# Reading the interface of a minibinder for YbeY

The surface this binder covers on the endoribonuclease YbeY, from a Chloroflexaceae bacterium, is made of several strands and the helices and loops beside them. The binder is a miniprotein of 68 residues.

Target sequence: MVGVHVAPSVDSAVDLPLIQRTVALVLKYECVGEPIEVGVFVADDTALQQYNRLYRGIDAPTDVLSFVNDTDETPFQSLSRYRYLGDLALSYERVQAQATQYGHAVERELAYLVTHGMLHLLGYDHERDEAEANLMRSHEEAIMHLLGLSRLASDSDSFALSP

Starting binder: GKRKLTPEEEFLRFLAFRQPELFRIPELSEEENERLIRELREASDEEFPRILKKYLPDIYEWVRRRAR

Structure prediction before any mutation:
């Protein structure tokens, strides 16, 4: 179950089905078998930098933030039909800018940021040590491959296929 | 014209719909908390930050501890 909200400042059509498919695939790949609820808040660069400053104490640009829901992670089984995993906030401006910068589709970048944020909600971290960063990266790559949006395929679509 | 929510306030309003338990105050009764949550969800853009400041001044720190 994915609830998506697009902030008024986002003046573009956001591919909501792609967000939903990506969340579902992450949960499947990570072997989460229980019903899950996740919120996705799509905003812009100004909002994400402000959230980064206010909530992480880092006054710097960021493309996605994860907010873990500790109330559903108790040692006891939830009585709710759905386990509420938490929420993502992402910048659609950053999705568009990074897609242009890297020369690939907006869909690939959107799915990547959702994948990255979902893995954070599930407890992965890329800032604590290199082993954790490598593990998270390998899961990201596998999930993107299963979506048909692999970095290798996207980074070198026509060039890699030419030779 | 009218006061608009800041990006932060927009996110907190989103959370009030998605995760109302973040906005419960342990010292209040169940009925008082249900009224507070309803007030947050129904508040105007001008009222919403005033309700937060009055009743939930620590909500920002609570959210901060969970940001990744």
């Amino acid at each position: 179950m994915v609830g998506v909200h697009v902030a008024p400042s986002v003046d573009s059509a956001v591919d909501l089905p792609l967000i939903q498919r990506t969340v579902a695939l992450v949960l499947k790949y990570e072997c989460v078998g229980e019903p899950i609820e996740v919120g996705v808040f799509v905003a812009d660069d100004t909002a994400l930098q402000q959230y980064n400053r206010l909530y992480r104490g880092i006054d710097a640009p960021t493309d996605v933030l994860s907010f873990v829901n500790d109330t559903d992670e108790t040692p006891f089984q939830s009585l709710s039909r759905y386990r509420y995993l938490g929420d993502l906030a992402l910048s659609y401006e950053r999705v568009q800018a990074q897609a242009t910068q890297y020369g690939h589709a907006v869909e690939r970048e959107l799915a990547y940021l959702v994948t990255h944020g979902m893995l954070h909600l599930l407890g992965y971290d890329h800032e604590r040590d290199e082993a954790e960063a490598n593990l998270m990266r390998s899961h990201e790559e596998a999930i993107m491959h299963l979506l048909g949006l692999s970095r290798l395929a996207s980074d070198s679509d026509s060039f890699a296929l030419s030779p | 014209g009218k006061r608009k929510l800041t990006p932060e306030e927009e996110f907190l309003r989103f959370l009030a719909f998605r995760q109302p338990e973040l906005f419960r105050i342990p010292e209040l009764s169940e009925e008082e908390n249900e009224r507070l949550i309803r007030e947050l969800r129904e508040a105007s853009d001008e009222e919403f930050p005033r309700i937060l400041k009055k009743y939930l001044p620590d909500i920002y720190e609570w959210v901060r501890r969970r940001a990744r």

All structures and binding effects here are computed predictions, not laboratory measurements. Each design is compared with the parent sequence, the best one so far, and every edit is in the binder.

## 1. R18→Y and A67→V

What happens with R18→Y in the first helix and A67→V in the tail?

Result: The pair is predicted to improve binding and becomes the parent sequence. The starting binder has no reliable placement, but now Y18 lies against target G3, V4 and H5, hydrogen-bonding to the V4 backbone. Binder V67 meets target Y55, R56 and F67. Glycine may leave room for a flat ring, though either edit could explain the gain.

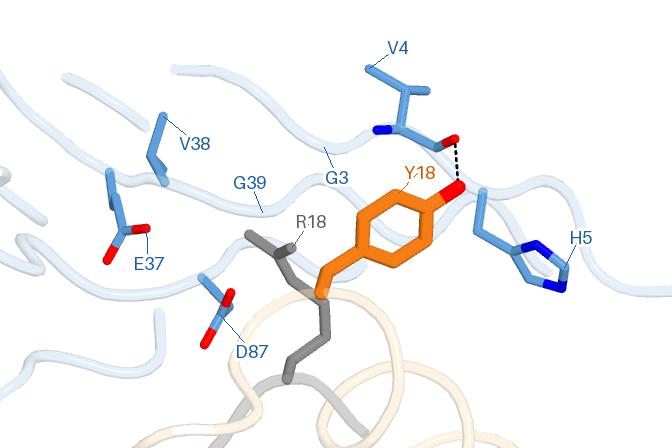
R18→Y near target G3, V4 and H5, with the old side chain gray, the new one orange and target residues blue. Dashes in these pictures mark polar contacts in a single prediction; only those that persist from model to model count as bonds in the text.

## 2. F11→Y and I25→V

How does the binder take F11→Y in the first helix with I25→V in a loop?

Result: It is predicted to bind worse, and its placement becomes uncertain. In the parent sequence, F11 nestles among target F41, Y51 and F67, while I25 makes no consistent target contact. A hydroxyl may be awkward among those rings, but I25→V could also affect the fold.

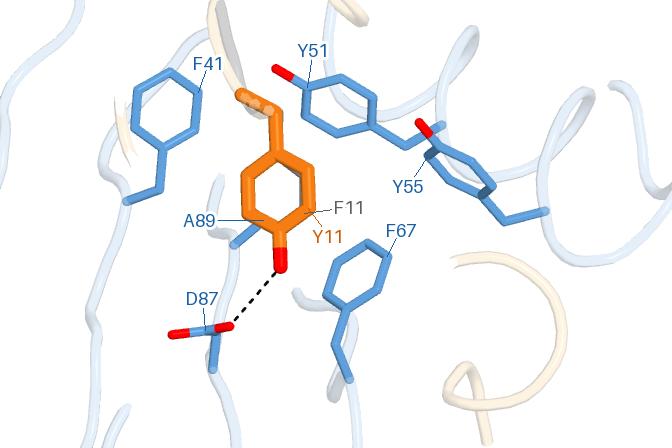
F11→Y beside target F41, Y51 and F67.

## 3. Y18→L

What does Y18→L do on its own?

Result: This edit is predicted to impair binding, leaving no dependable pose. Leucine is hydrophobic, but has neither a flat face for target G3, V4 and H5 nor a hydroxyl for the V4 backbone. Either loss may matter.

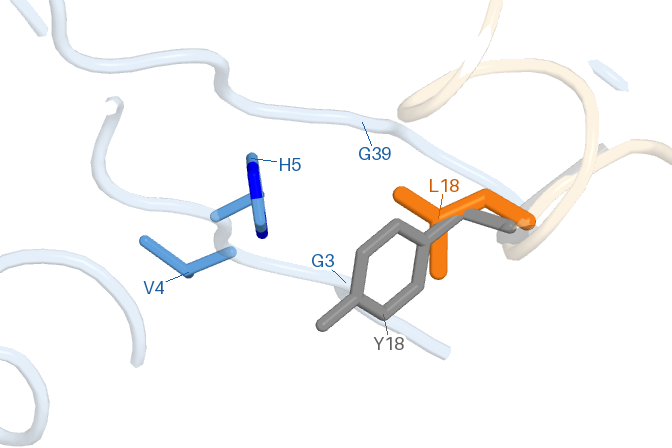
Y18→L beside target G3, V4 and H5.

## 4. E21→R and R24→K

What follows from the loop edits E21→R and R24→K?

Result: Predicted binding is essentially unchanged, so the parent sequence stays. Binder E21 and R24 only graze target F76. R21 now forms a salt bridge with target E37 and touches Y84, and K24 rests on F76, but binder W62 loses target P75. New contacts need not bring a net gain.

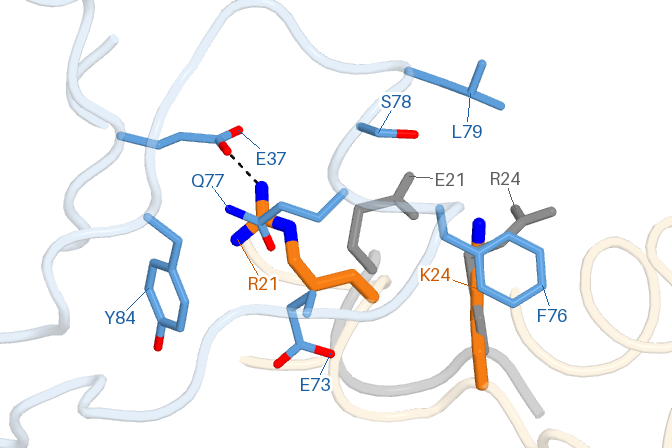
E21→R and R24→K near target E37, F76 and Y84.

## 5. E10→R and Y18→W

How do E10→R and Y18→W, both in the first helix, fare?

Result: They are predicted to diminish binding sharply, with no settled pose. Binder E10 only brushes target P8 and F41, whereas Y18 bonds to the target's V4 backbone. Tryptophan is bulkier and lacks that hydroxyl, a plausible cause that cannot be separated from the charge reversal.

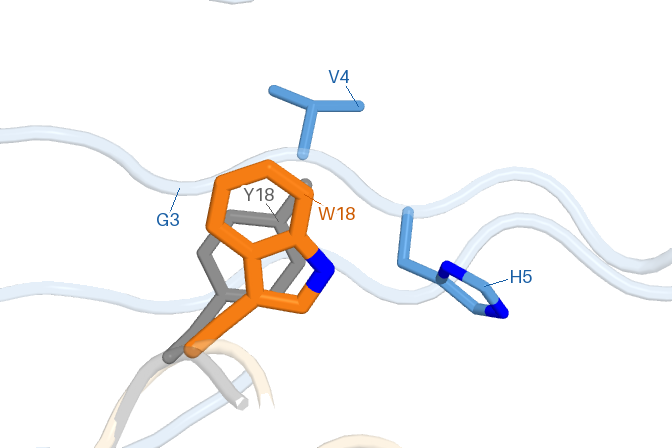
Y18→W beside target G3, V4 and H5.

## 6. F14→P

What is the effect of F14→P within the first helix?

Result: The design is predicted to bind far worse and cannot be placed reliably. Binder F14 spans target H5, G39, V40, F41 and D87. Proline removes that broad ring and lacks the backbone NH a helix needs, so both packing and fold probably suffer.

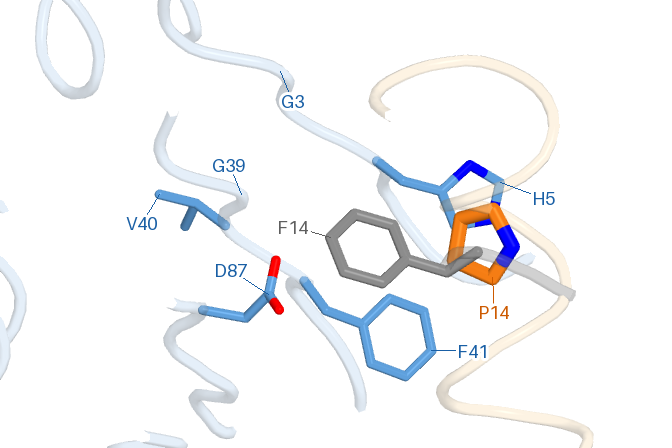
F14→P near target H5, G39, V40, F41 and D87.

## 7. E10→S and V67→I

What comes of combining E10→S with V67→I?

Result: The combination is predicted to impair binding greatly, and the pose is uncertain. Isoleucine may crowd the space binder V67 occupies against target Y55, R56 and F67. Serine may also weaken the first helix.

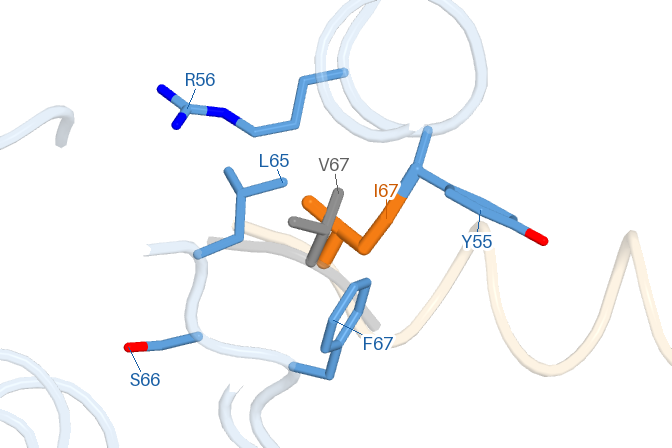
V67→I beside target Y55, R56 and F67.

## 8. E8→N and Y60→T

What about E8→N in the first helix with Y60→T in the third?

Result: These edits are predicted to boost binding greatly and are carried forward. Like E8, binder N8 lies against target L54 and Y55 and hydrogen-bonds to Y55, but without a charge. T60 meets the same pair, whereas Y60 has no consistent contact. Elsewhere, binder Q19 gains target D87 and R68 bonds to the target's H120 backbone, while Y18 loses target H5 and W62 loses target P75. Smaller, neutral side chains may let the helices seat better, but neither edit can take sole credit.

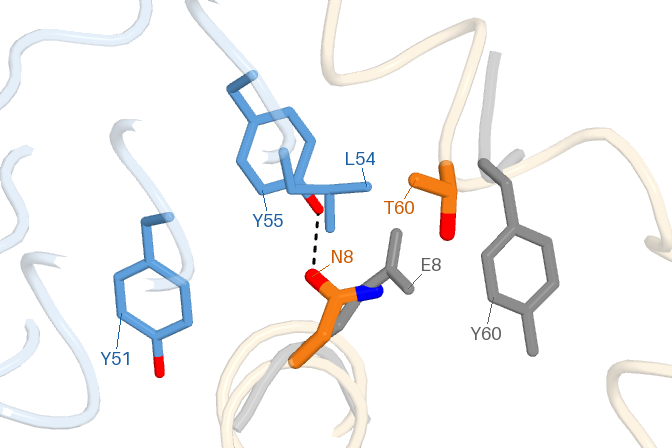
E8→N and Y60→T near target Y51, L54 and Y55.

## 9. V67→A

What happens when V67→A restores the original tail residue?

Result: The reversal is predicted to improve binding and joins the parent sequence. Alanine still reaches target Y55, R56 and F67, so a methyl group seems sufficient. Binder W62 gains target Y84, while L15 and Q19 lose target D87. This also hints that Y18 drove the gain in design 1.

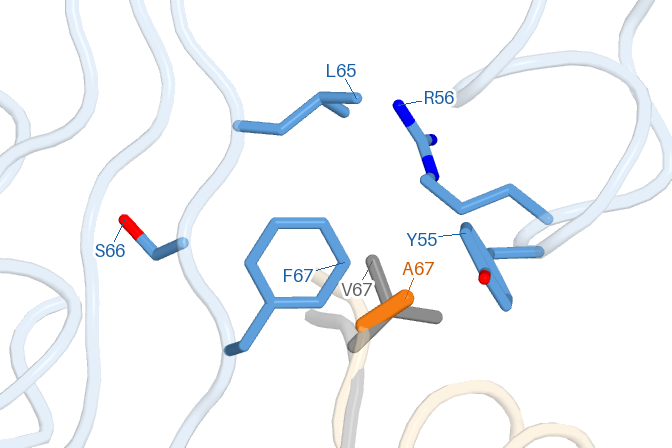
V67→A beside target Y55, R56 and F67.

## 10. L15→V and T60→D

How does the binder respond to L15→V and T60→D, one in each of two helices?

Result: It is predicted to bind much worse, with no clear placement. In the parent sequence, L15 just skims target Y84 and D87, and T60 now only skims target Y55. Such light contacts explain little, though valine and aspartate are both relatively poor helix formers.

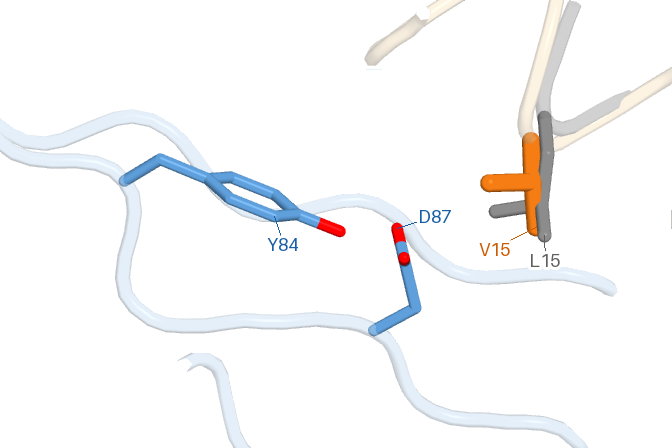
L15→V near target Y84 and D87.

## 11. R64→Y

What does R64→Y do in the third helix?

Result: It is predicted to diminish binding greatly. Arginine hydrogen-bonds to the target's L54 backbone and lies along Y55. Tyrosine still touches Y55 but bonds to it instead. Binder Q19 gains a bond to target D87, yet N8, W62 and A67 lose packing against target Y55, Y84 and R56, respectively. Arginine's flexible reach to the backbone may help seat the binder.

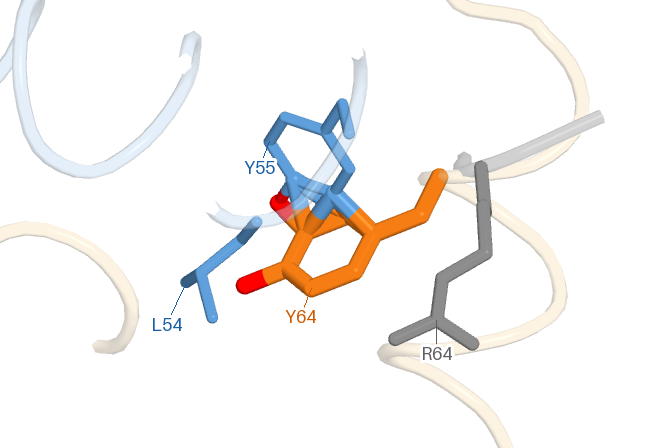
R64→Y beside target L54 and Y55.

## 12. L28→F

What is the effect of L28→F in a loop?

Result: The edit is predicted to impair binding severely. Neither side chain consistently meets the target, so direct contacts offer no explanation. The ring may shift the binder's own packing: binder Y18 loses its bond to target V4, E10 loses target P8 and W62 loses target Y84, although Q19 and T60 gain contacts.

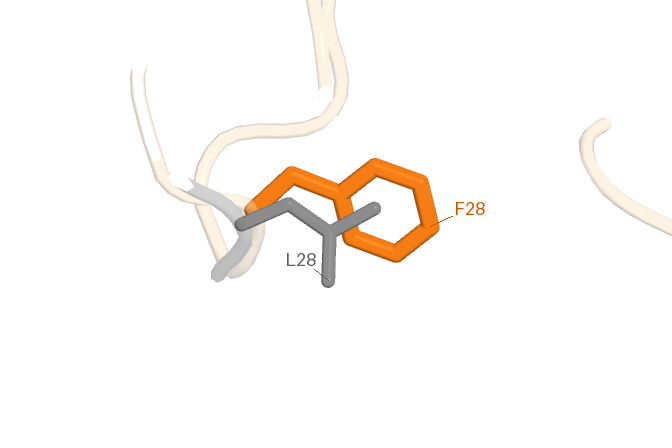
L28→F, with no target residue close enough to be drawn.

## 13. Q19→V

How does Q19→V, just past the first helix, fare?

Result: This design is predicted to bind worse. Glutamine touches target E37 and Y84, while valine keeps only Y84. A longer, polar side chain probably suits this acidic edge better.

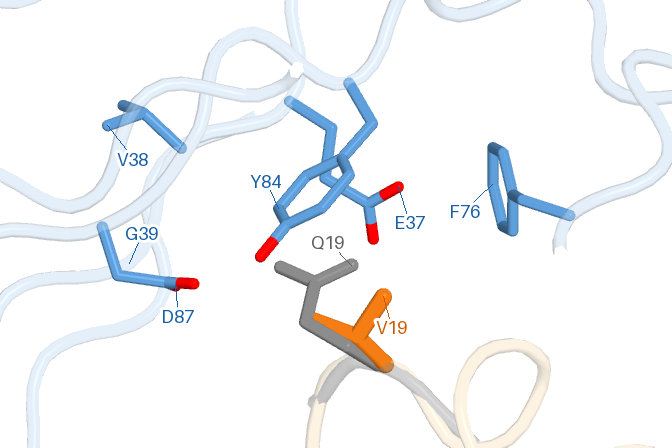
Q19→V near target E37, Y84 and D87.

## 14. P7→N and E10→W

What follows from P7→N and E10→W early in the first helix?

Result: Together they are predicted to diminish binding steeply, and no trustworthy pose emerges. Binder P7 fits against target A47, Q50 and Y51, with a backbone hydrogen bond to Y51, and E10 rests on target P8. Losing proline's compact ring or adding tryptophan's bulk could spoil this fit.

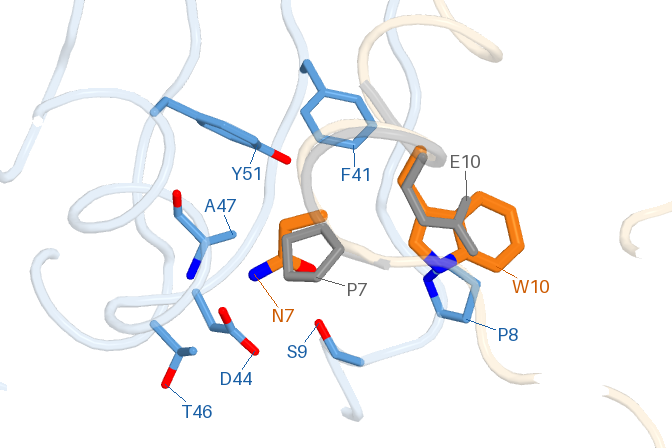
P7→N and E10→W laid onto the parent sequence's pose, near target P8, A47 and Y51.

## 15. F11→M and R68→T

What about F11→M with R68→T at the binder's very end?

Result: The pair is predicted to impair binding greatly. M11 keeps target F41, Y51 and F67 and adds Y55. T68 keeps the backbone pairing with target S66 and the contact with V68, trading packing on S66 for another hydrogen bond. However, binder N8 and Y18 lose their bonds to target Q50 and V4. Flexible methionine may position the helix less well than a ring, though R68→T may contribute.

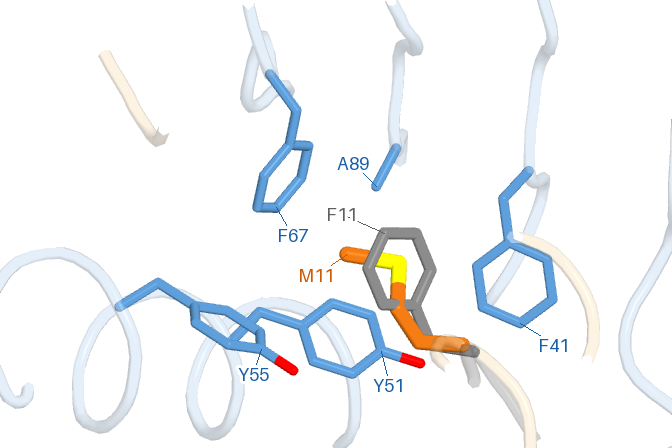
F11→M among target F41, Y51, Y55 and F67.

## 16. E10→I and R64→V

How do E10→I and R64→V work out?

Result: The design is predicted to bind far worse, without a reliable pose. Valine cannot make arginine's side-chain bond to the target's L54 backbone, echoing design 11. Isoleucine's separate effect beside target P8 is unknown.

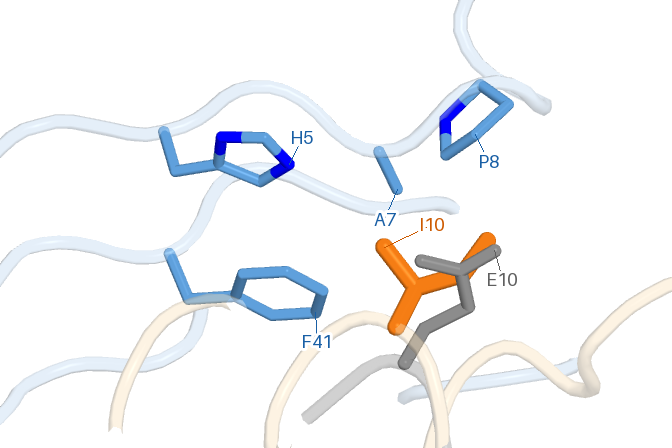
E10→I laid onto the parent sequence's pose, near target P8 and F41.

## 17. F11→I and V63→Y

What comes of pairing F11→I with V63→Y in the third helix?

Result: This is predicted to diminish binding heavily, leaving the placement unresolved. Binder F11 and V63 both touch target F67, and V63 also meets Y55. Removing a ring from one and adding a ring to the other may upset their shared fit.

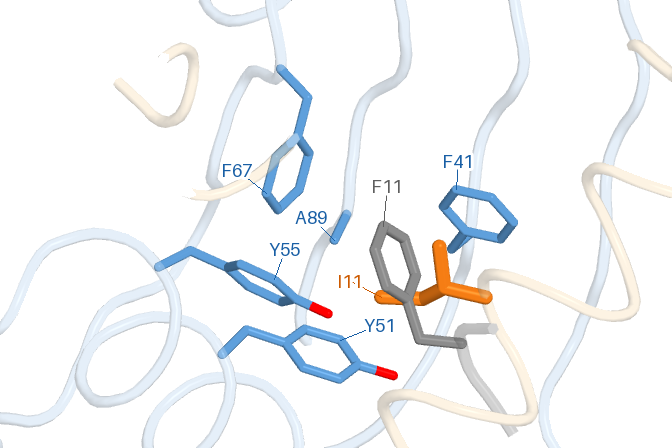
F11→I near target F41, Y51 and F67.

## 18. F14→Q and R66→V

What do F14→Q and R66→V do together?

Result: They are predicted to impair binding strongly, with no convincing pose. Glutamine removes the ring covering the target's strands. Binder R66 lies on target F67 and V68, pairs backbones with V68 and forms a salt bridge with E73, which valine cannot make. Either loss could suffice.

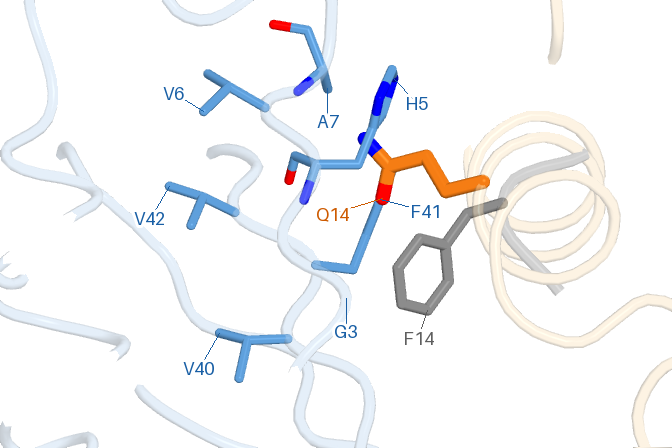
F14→Q laid onto the parent sequence's pose, near target H5, V40 and F41.

## 19. P7→M and E10→V

How does the binder take P7→M with E10→V?

Result: It is predicted to bind much worse, and its position is uncertain. Methionine lacks the rigid ring that meets target A47, Q50 and Y51, and valine removes the charge beside target P8. As in design 14, the two effects cannot be separated.

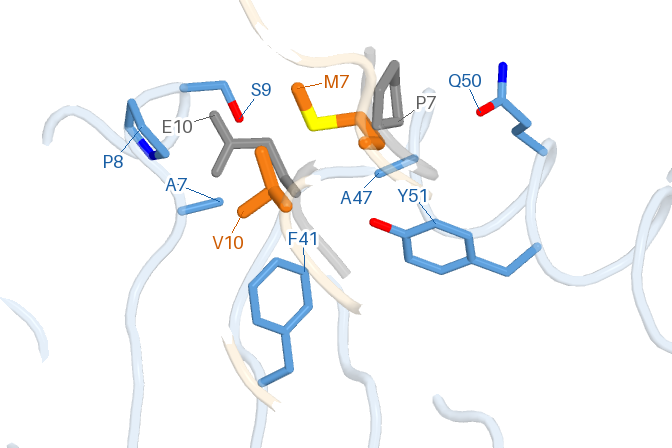
P7→M and E10→V laid onto the parent sequence's pose, near target P8, A47, Q50 and Y51.

## What this target wants

The best binder is design 9, carrying E8→N, R18→Y and Y60→T. It is predicted to bind far better than the start, and its interface is modelled with confidence.

Final binder: GKRKLTPNEEFLRFLAFYQPELFRIPELSEEENERLIRELREASDEEFPRILKKYLPDITEWVRRRAR

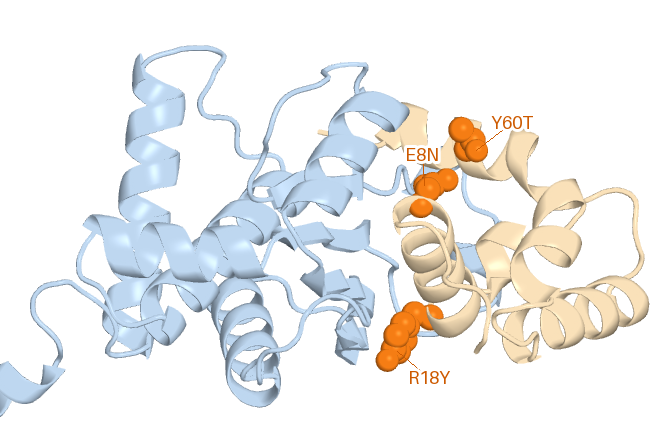
The final complex, with the target pale blue, the binder pale orange and side chains that differ from the start as orange spheres.

The predictions favor a first helix with an aromatic face: binder F11 among target F41, Y51 and F67, F14 across the strands, and Y18 over target G3 and V4 with a backbone hydrogen bond. Compact P7 and neutral N8 meet the target helix, while polar Q19 reaches target E37 and Y84.

At the binder's other end, they favor small residues near target Y55 (T60, V63 and A67), R64 for the target's L54 backbone, R66 for target E73, and a tail that pairs with the target's S66 and V68 backbone. Support for binder positions 7, 8, 10, 11, 60, 63, 66 and 68 comes only from paired edits and modelled contacts.

The predictions argue against proline at binder position 14, leucine at 18, valine at 19, tyrosine at 64 and extra bulk at 67. They also disfavor phenylalanine at 28, even though that position makes no consistent contact with the target.